Target, a plasmid stabilization system protein from Gammaproteobacteria: MRFEYSFAFRDQLHDRFYYLARHIGQIATQELLDSFIAGFEGRVNGHPESTPLCIEAADLGFTTYHDYVDPKLQLRAIYRFSESEGIVYPLLFLSTKQSIRQALIQYCLRQ

Starting antibody Fv: VH: QVQLQESGPGLVAPSQSLSITCTVSGFSLTSYSVNWVRQPPGKGLEWLGMINKRGQTAYNSALKSRLSISKDNSKSQVFLKMNSLHTDDTARYYCARTGNLALDYWGQGTTLTVSS VL: DIVLTQSPASLSASVGETVTITCRASGNVGKLLAWYQQKQGKSPQLLVYYADTLQDGVPSRFSGSGSGTQYSLKINSLQPDDFGSYYCQHLLNYPRTFGGGTKLEIK

Backbone model:
Amino acid sequence: MRFEYSFAFRDQLHDRFYYLARHIGQIATQELLDSFIAGFEGRVNGHPESTPLCIEAADLGFTTYHDYVDPKLQLRAIYRFSESEGIVYPLLFLSTKQSIRQALIQYCLRQ
Amino acid sequence: QVQLQESGPGLVAPSQSLSITCTVSGFSLTSYSVNWVRQPPGKGLEWLGMINKRGQTAYNSALKSRLSISKDNSKSQVFLKMNSLHTDDTARYYCARTGNLALDYWGQGTTLTVSS
Amino acid sequence: DIVLTQSPASLSASVGETVTITCRASGNVGKLLAWYQQKQGKSPQLLVYYADTLQDGVPSRFSGSGSGTQYSLKINSLQPDDFGSYYCQHLLNYPRTFGGGTKLEIK
């Protein structure tokens, strides 16, 4: 299964990297974020629709988006799956403390 | 099956250098970090350092001037080098894999004795 | 560097008793703390990761708890096979130091 990460996701990952690196150093930060991505891809690669639907996305009319959460890392990925293409499209990378709704609105305004 | 096995010289004279090899199987060094840990006779565990899947390293703060960790992904081997050995470096040396942010699999260890 | 202080350094207990070992960190480690068991003459074995999650195959009489700087390992209904040394380790940043160990002797 292929993963095609949005620019928004990559920018958010980059911002999180620099935030965490100031607190735990660059190497530990890279390892933590690598672990999140591996867990996300591992869960989604076999069962891309096994995570809950993203309620905030559905409220905005986007009914096919899912919410993956790693509760130990307190990080999440908002993504959709295209069955016809066999591609997962991760849209947003957030902490569990960030507003999904505000992040989705901001993403839509930049399109 | 995940396995790690250490091999080293057993006995080395002071001031010389040590090279220990960790051979792994059942997982790839491109996917997991490997750590070195030592235990002097009758004492506790001391973390020495690690090399991660990206080849980045970190070391024990007190020992880092004497330590070097490297790997060969194609041979499934991780190497520990320690220079300027002292008798205080006498210990059992382990390699261990990082999984779920813990050392989930350990080798049996190899004993190093530093003695004239 | 984060220093881990284990208490007690040693203890004796009888089969069937419940014991608790503590690990205090010099700074907040965010539940990134593991517990290991080392039986005499053997390699360490992972018991608990992320402060409270049991490694597969570990008996349920072992449990971990804690947050911030204070962590504990509890062993219910102590068995003869449980004697040996116990170590905590933090995995927040580098170096990933160990505690000094706790030797558990069965009476």

The site comprised a helical stretch of the target, with hydrophobic Ile24, Ile27 and Ala28 beside Gln30 and acidic Glu31 and Asp34, and a loop carrying Lys72. All structures and binding effects described here were computed, not measured. Residues were numbered sequentially along each chain, and each mutant was compared with its parent, the best design up to that point.

Heavy-chain T57A with light-chain L92I was predicted to underperform the parent by a wide margin. Heavy-chain Thr57 (CDR-H2) had grazed target Ile27, and light-chain Leu92 (CDR-L3) had rested against target Ile24. The mutant could not be placed reliably on the target, which these modest changes did not readily explain.

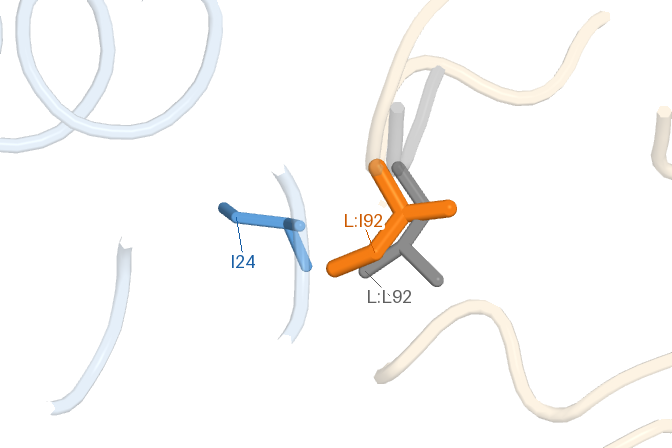
Light-chain L92I beside target Ile24, with the old side chain gray, the new one orange and target residues blue. Dashes in these pictures mark polar contacts in a single prediction; the text follows the consensus of the predictions, so the two can differ.

Heavy-chain T57N with light-chain Y50F and R96L probably made the binder far less potent, and no dependable pose emerged. Light-chain Tyr50 (CDR-L2) had hydrogen-bonded to the backbone of target Lys72, and light-chain Arg96 (CDR-L3) had formed a salt bridge with target Glu31. Phenylalanine lacks the hydroxyl and leucine the charge for these bonds.

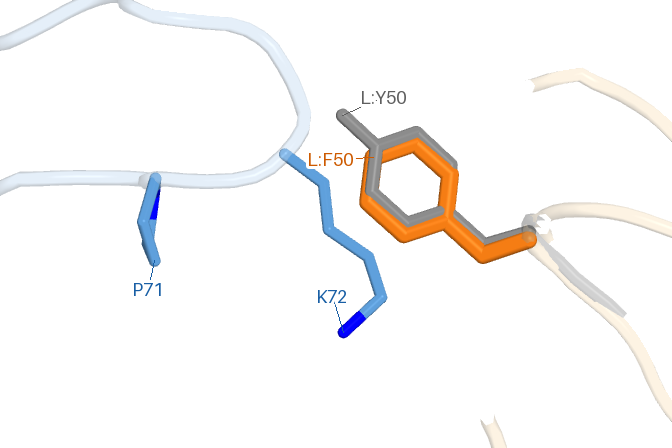
Light-chain Y50F, overlaid on the parent's pose, with target Pro71 and Lys72.

The light-chain Y50R and Y94S form performed much worse in the predictions, with its position unresolved. Light-chain Tyr94 (CDR-L3) had covered target Ile27, Ala28 and Glu31 and hydrogen-bonded to Glu31. Serine was probably too small to substitute, while the new arginine risked repelling target Lys72.

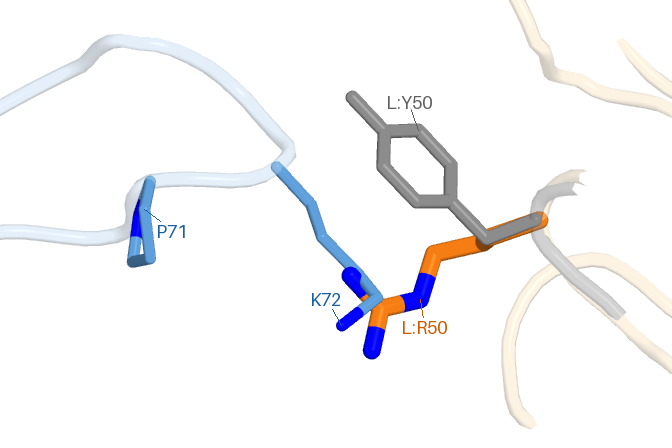
Light-chain Y50R, overlaid on the parent's pose, with target Pro71 and Lys72.

The binder with heavy-chain M50R and K53Y, both in CDR-H2, was expected to bind far less avidly. Met50 had lightly touched target Ile27 and Glu31, and Lys53 had leaned on target Asp34. No convincing complex formed, so adding a positive charge near Glu31 was evidently not enough in this combination.

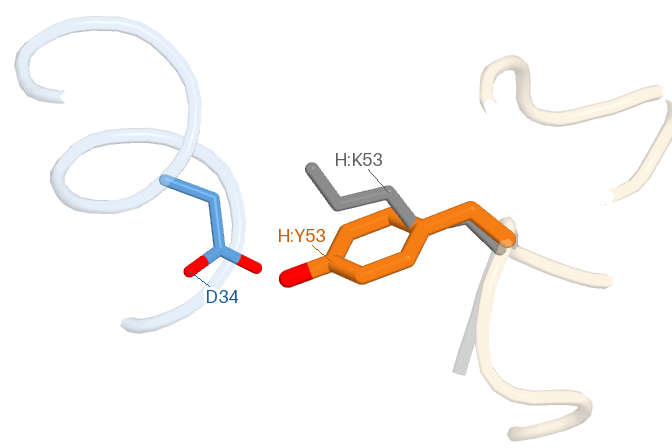
Heavy-chain K53Y, overlaid on the parent's pose, with target Asp34.

With light-chain T53I and Y94D, predicted affinity worsened sharply and the pose became uncertain. Light-chain Thr53 (CDR-L2) had only brushed target Lys72. Aspartate at 94 removed the ring that lay against the helix and may also have repelled target Glu31.

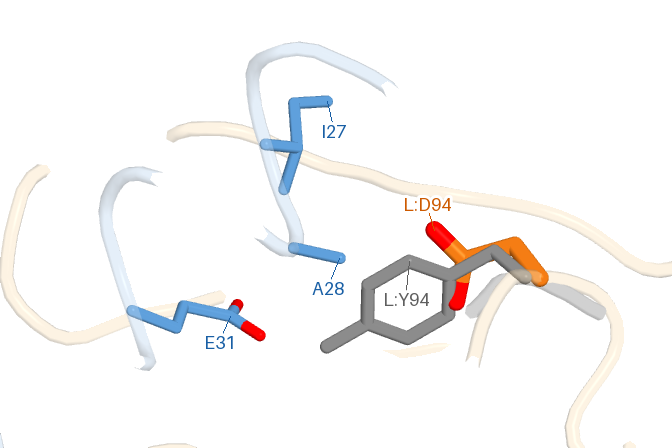
Light-chain Y94D, overlaid on the parent's pose, with target Ile27, Ala28 and Glu31.

Heavy-chain R54F with light-chain Y50E and R96F fell far short of the computed parent and gave no reliable pose. Heavy-chain Arg54 (CDR-H2) had lain against target Gln30 and paired with target Asp34. Both arginine salt bridges to the helix were thus forfeited, and a glutamate near target Lys72 apparently could not compensate.

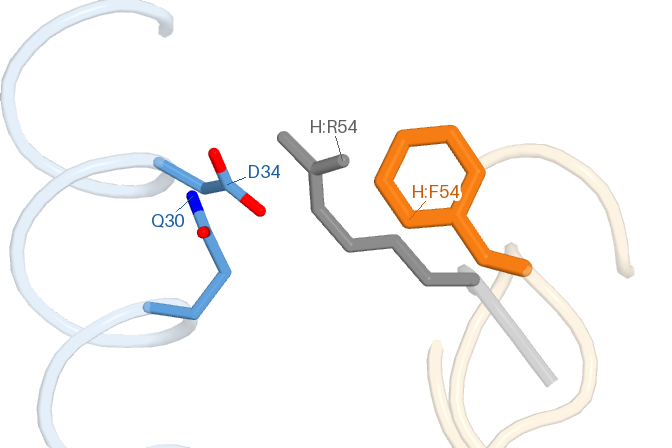
Heavy-chain R54F, overlaid on the parent's pose, with target Gln30 and Asp34.

Light-chain T53L, Y94R and R96G were predicted to reduce potency greatly. Arginine at 94 might in principle have inherited the salt bridge from Arg96 to target Glu31, but no trustworthy pose supported this. It was probably also a poor replacement for a ring over target Ile27 and Ala28.

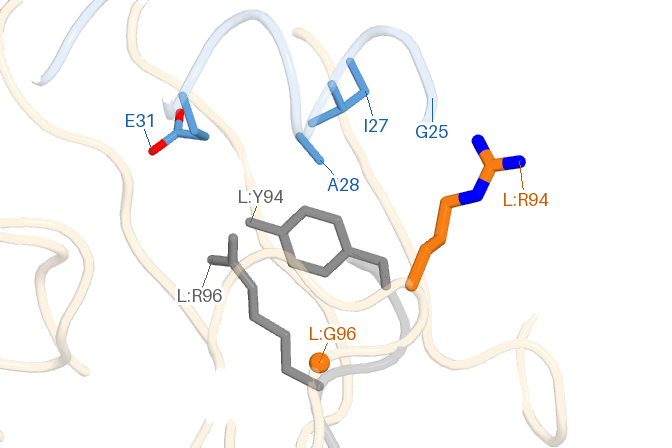
Light-chain Y94R and R96G with target Gly25, Ile27, Ala28 and Glu31.

The light-chain Y50R, L92Q and Y94A form fared much worse in the modelling and had no settled position. It lost both interface tyrosines and put a polar amide where leucine had met target Ile24, plausibly leaving the hydrophobic patch poorly covered.

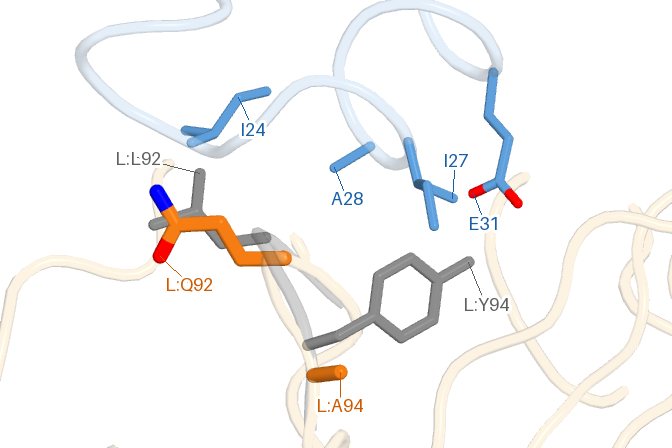
Light-chain L92Q and Y94A, overlaid on the parent's pose, with target Ile24, Ile27, Ala28 and Glu31.

The binder with heavy-chain K53S and light-chain L92V was expected to bind much less avidly. Both side chains became shorter, perhaps too short to reach target Asp34 and Ile24, respectively, although no pose was secure enough to confirm this.

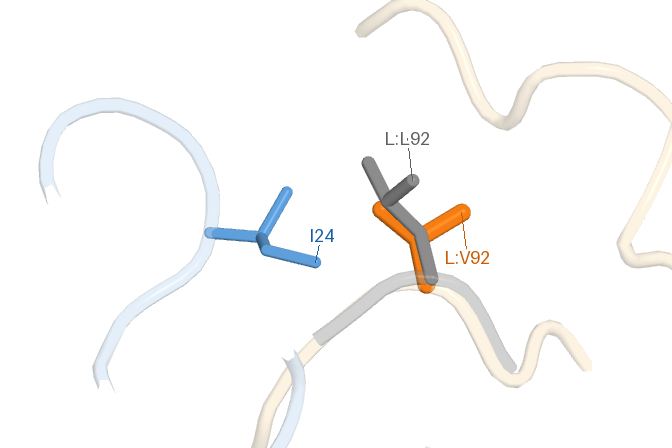
Light-chain L92V, overlaid on the parent's pose, with target Ile24.

With heavy-chain R54S and light-chain L92F and Y94W, computed affinity dropped steeply, leaving the binding mode undefined. Serine could not maintain the salt bridge to target Asp34, and the larger rings may have crowded the patch around target Ile24 and Ile27.

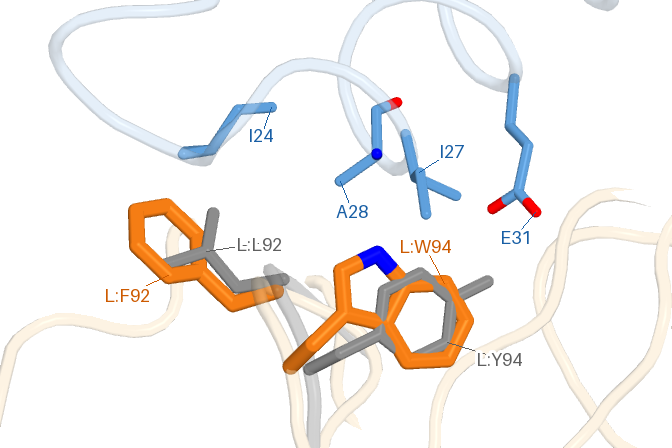
Light-chain Y94W and L92F, overlaid on the parent's pose, with target Ile24, Ile27, Ala28 and Glu31.

Heavy-chain N52E with light-chain L92Y was predicted to trail the parent badly and yielded no credible pose. Heavy-chain Asn52 (CDR-H2) had hydrogen-bonded to target Glu31, which a glutamate would tend to repel. The tyrosine also added bulk beside target Ile24.

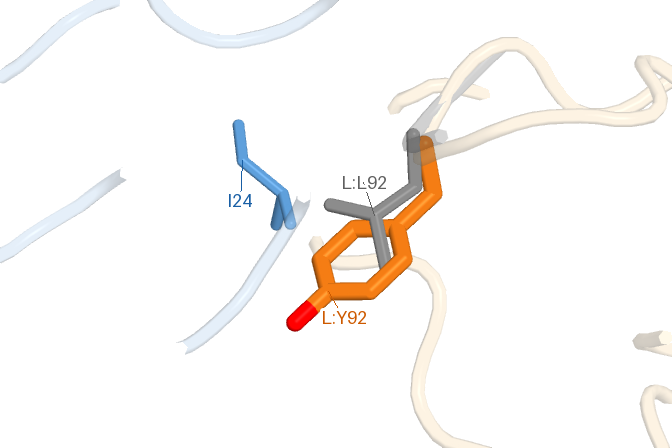
Light-chain L92Y, overlaid on the parent's pose, with target Ile24.

Heavy-chain S33F with light-chain Y94F likely left the binder far less potent, with no firm placement. Phenylalanine at 94 kept the ring but not the hydroxyl that bonded to target Glu31. Replacing heavy-chain Ser33 (CDR-H1), which had skimmed that same glutamate, may also have caused crowding.

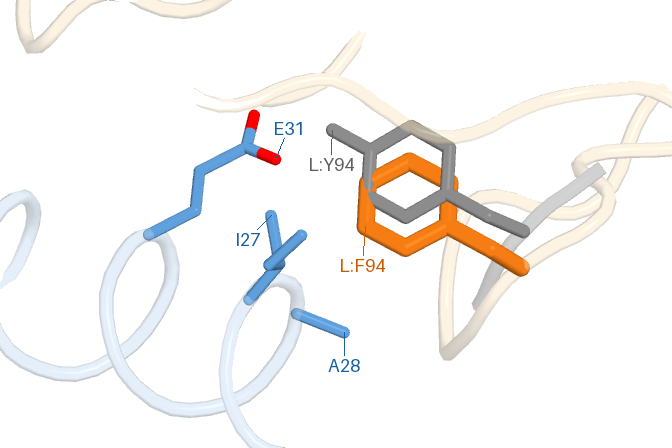
Light-chain Y94F with target Ile27, Ala28 and Glu31.

The light-chain T53D and N93K form performed better than the parent in the predictions. Aspartate at 53 turned a marginal contact with target Lys72 into a salt bridge, while lysine at 93 (CDR-L3) lay against target Ile24, as asparagine had. The new charge pair was a plausible cause, although neither mutation was tested alone. Both were retained in the new parent.

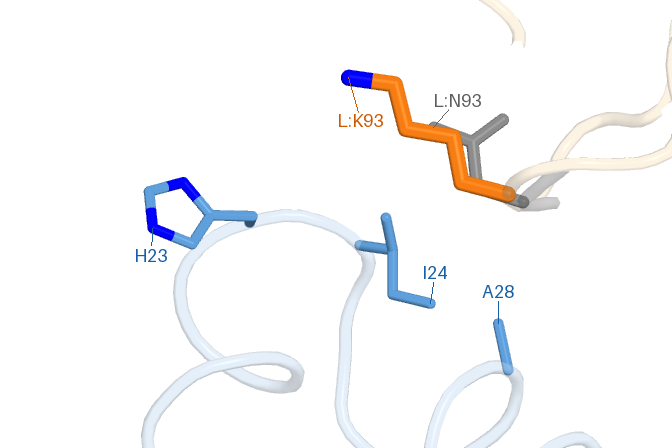
Light-chain N93K with target His23, Ile24 and Ala28.

The binder with light-chain Y50E and R96N was expected to bind far less avidly than this parent, and its pose was unreliable. It gave up the ring against target Lys72 and the salt bridge to target Glu31, roles that glutamate and neutral asparagine seemingly could not fill.

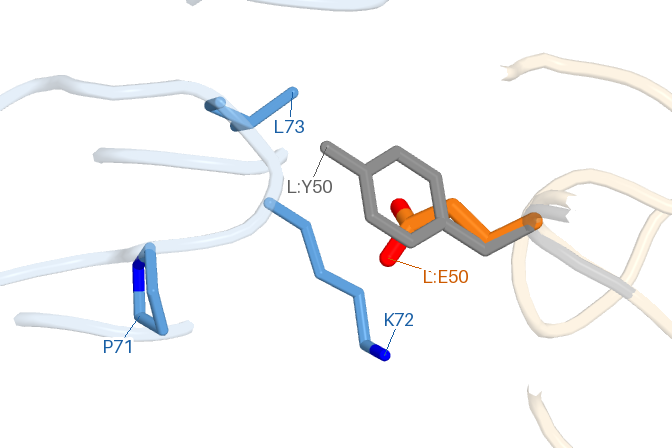
Light-chain Y50E, overlaid on the parent's pose, with target Pro71, Lys72 and Leu73.

With heavy-chain S33D, K53Q and R54Q, predicted affinity fell heavily and no clear pose remained. Heavy-chain Lys53 had been only marginally in contact with target Asp34 in this parent, but Arg54 still formed its salt bridge. Removing both positive charges and adding an acid near target Glu31 probably mismatched the acidic helix.

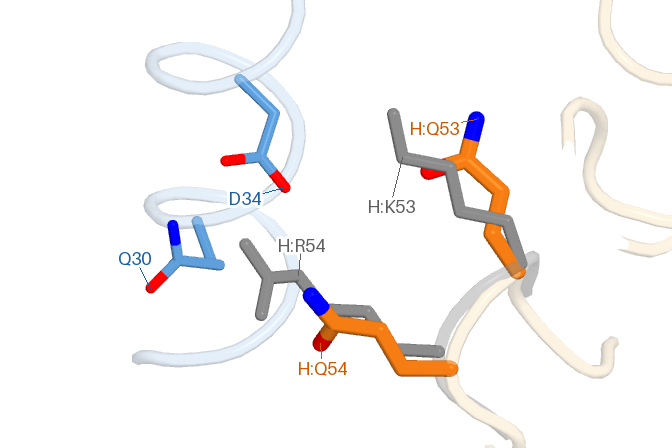
Heavy-chain R54Q and K53Q, overlaid on the parent's pose, with target Gln30 and Asp34.

Heavy-chain G99H and N100D with light-chain K31A outperformed the parent in the calculations, and all were kept. None of these positions, in CDR-H3 and CDR-L1, touched the target consistently before or after. Elsewhere, light-chain Asp52 gained a salt bridge with target Lys72, and light-chain Tyr50 exchanged its hydrogen bond to the Lys72 backbone for one to target Ser35. The effect was presumably indirect and could not be assigned to a single mutation.

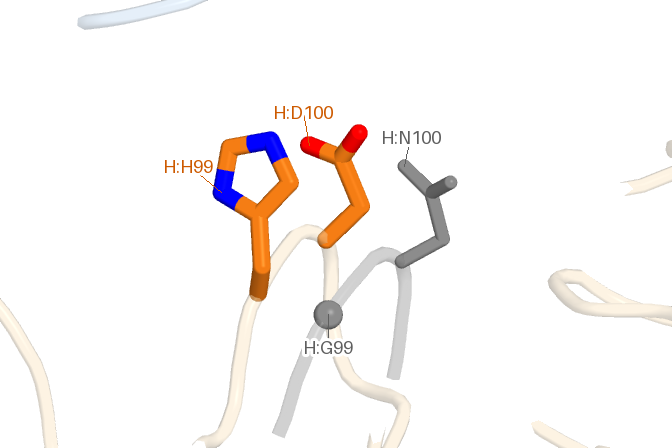
Heavy-chain N100D and G99H, with no target residue close enough to be drawn.

The best design therefore carried heavy-chain G99H and N100D and light-chain K31A, T53D and N93K. It was predicted to bind far better than the starting Fv, with moderate confidence in the interface.

Final sequence: VH: QVQLQESGPGLVAPSQSLSITCTVSGFSLTSYSVNWVRQPPGKGLEWLGMINKRGQTAYNSALKSRLSISKDNSKSQVFLKMNSLHTDDTARYYCARTHDLALDYWGQGTTLTVSS VL: DIVLTQSPASLSASVGETVTITCRASGNVGALLAWYQQKQGKSPQLLVYYADDLQDGVPSRFSGSGSGTQYSLKINSLQPDDFGSYYCQHLLKYPRTFGGGTKLEIK

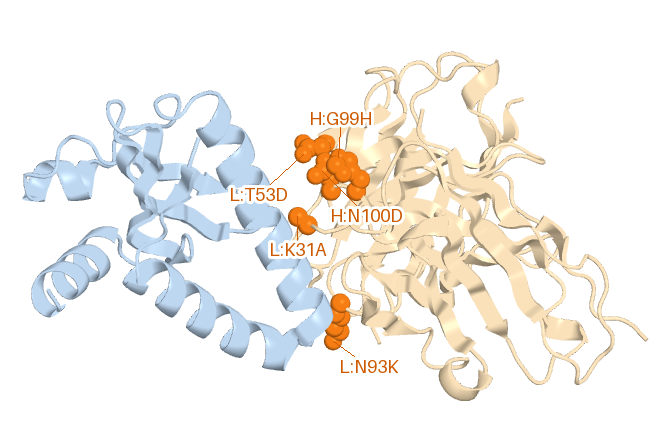
The final complex, with the target pale blue, the binder pale orange and side chains differing from the start as orange spheres.

Overall, the predictions favored complementary charges around a hydrophobic patch. Target Glu31 was met by hydrogen-bond donors, heavy-chain Asn52 and light-chain Tyr94, and by positive light-chain Arg96, while target Asp34 paired with heavy-chain Arg54. Target Ile24, Ile27 and Ala28 were covered by light-chain Leu92, Lys93 and the Tyr94 ring, together with heavy-chain Gln56. At the loop, target Lys72 suited acids at light-chain 52 and 53 alongside the Tyr50 ring, and target Leu73 met light-chain Leu32.

The predictions disfavored placing acids near target Glu31 or replacing heavy-chain Arg54 or light-chain Tyr50, Leu92, Tyr94 or Arg96, even conservatively. Because mutations always came in groups, these individual requirements remained inferences. The predicted gains came from preserving that core and changing its periphery.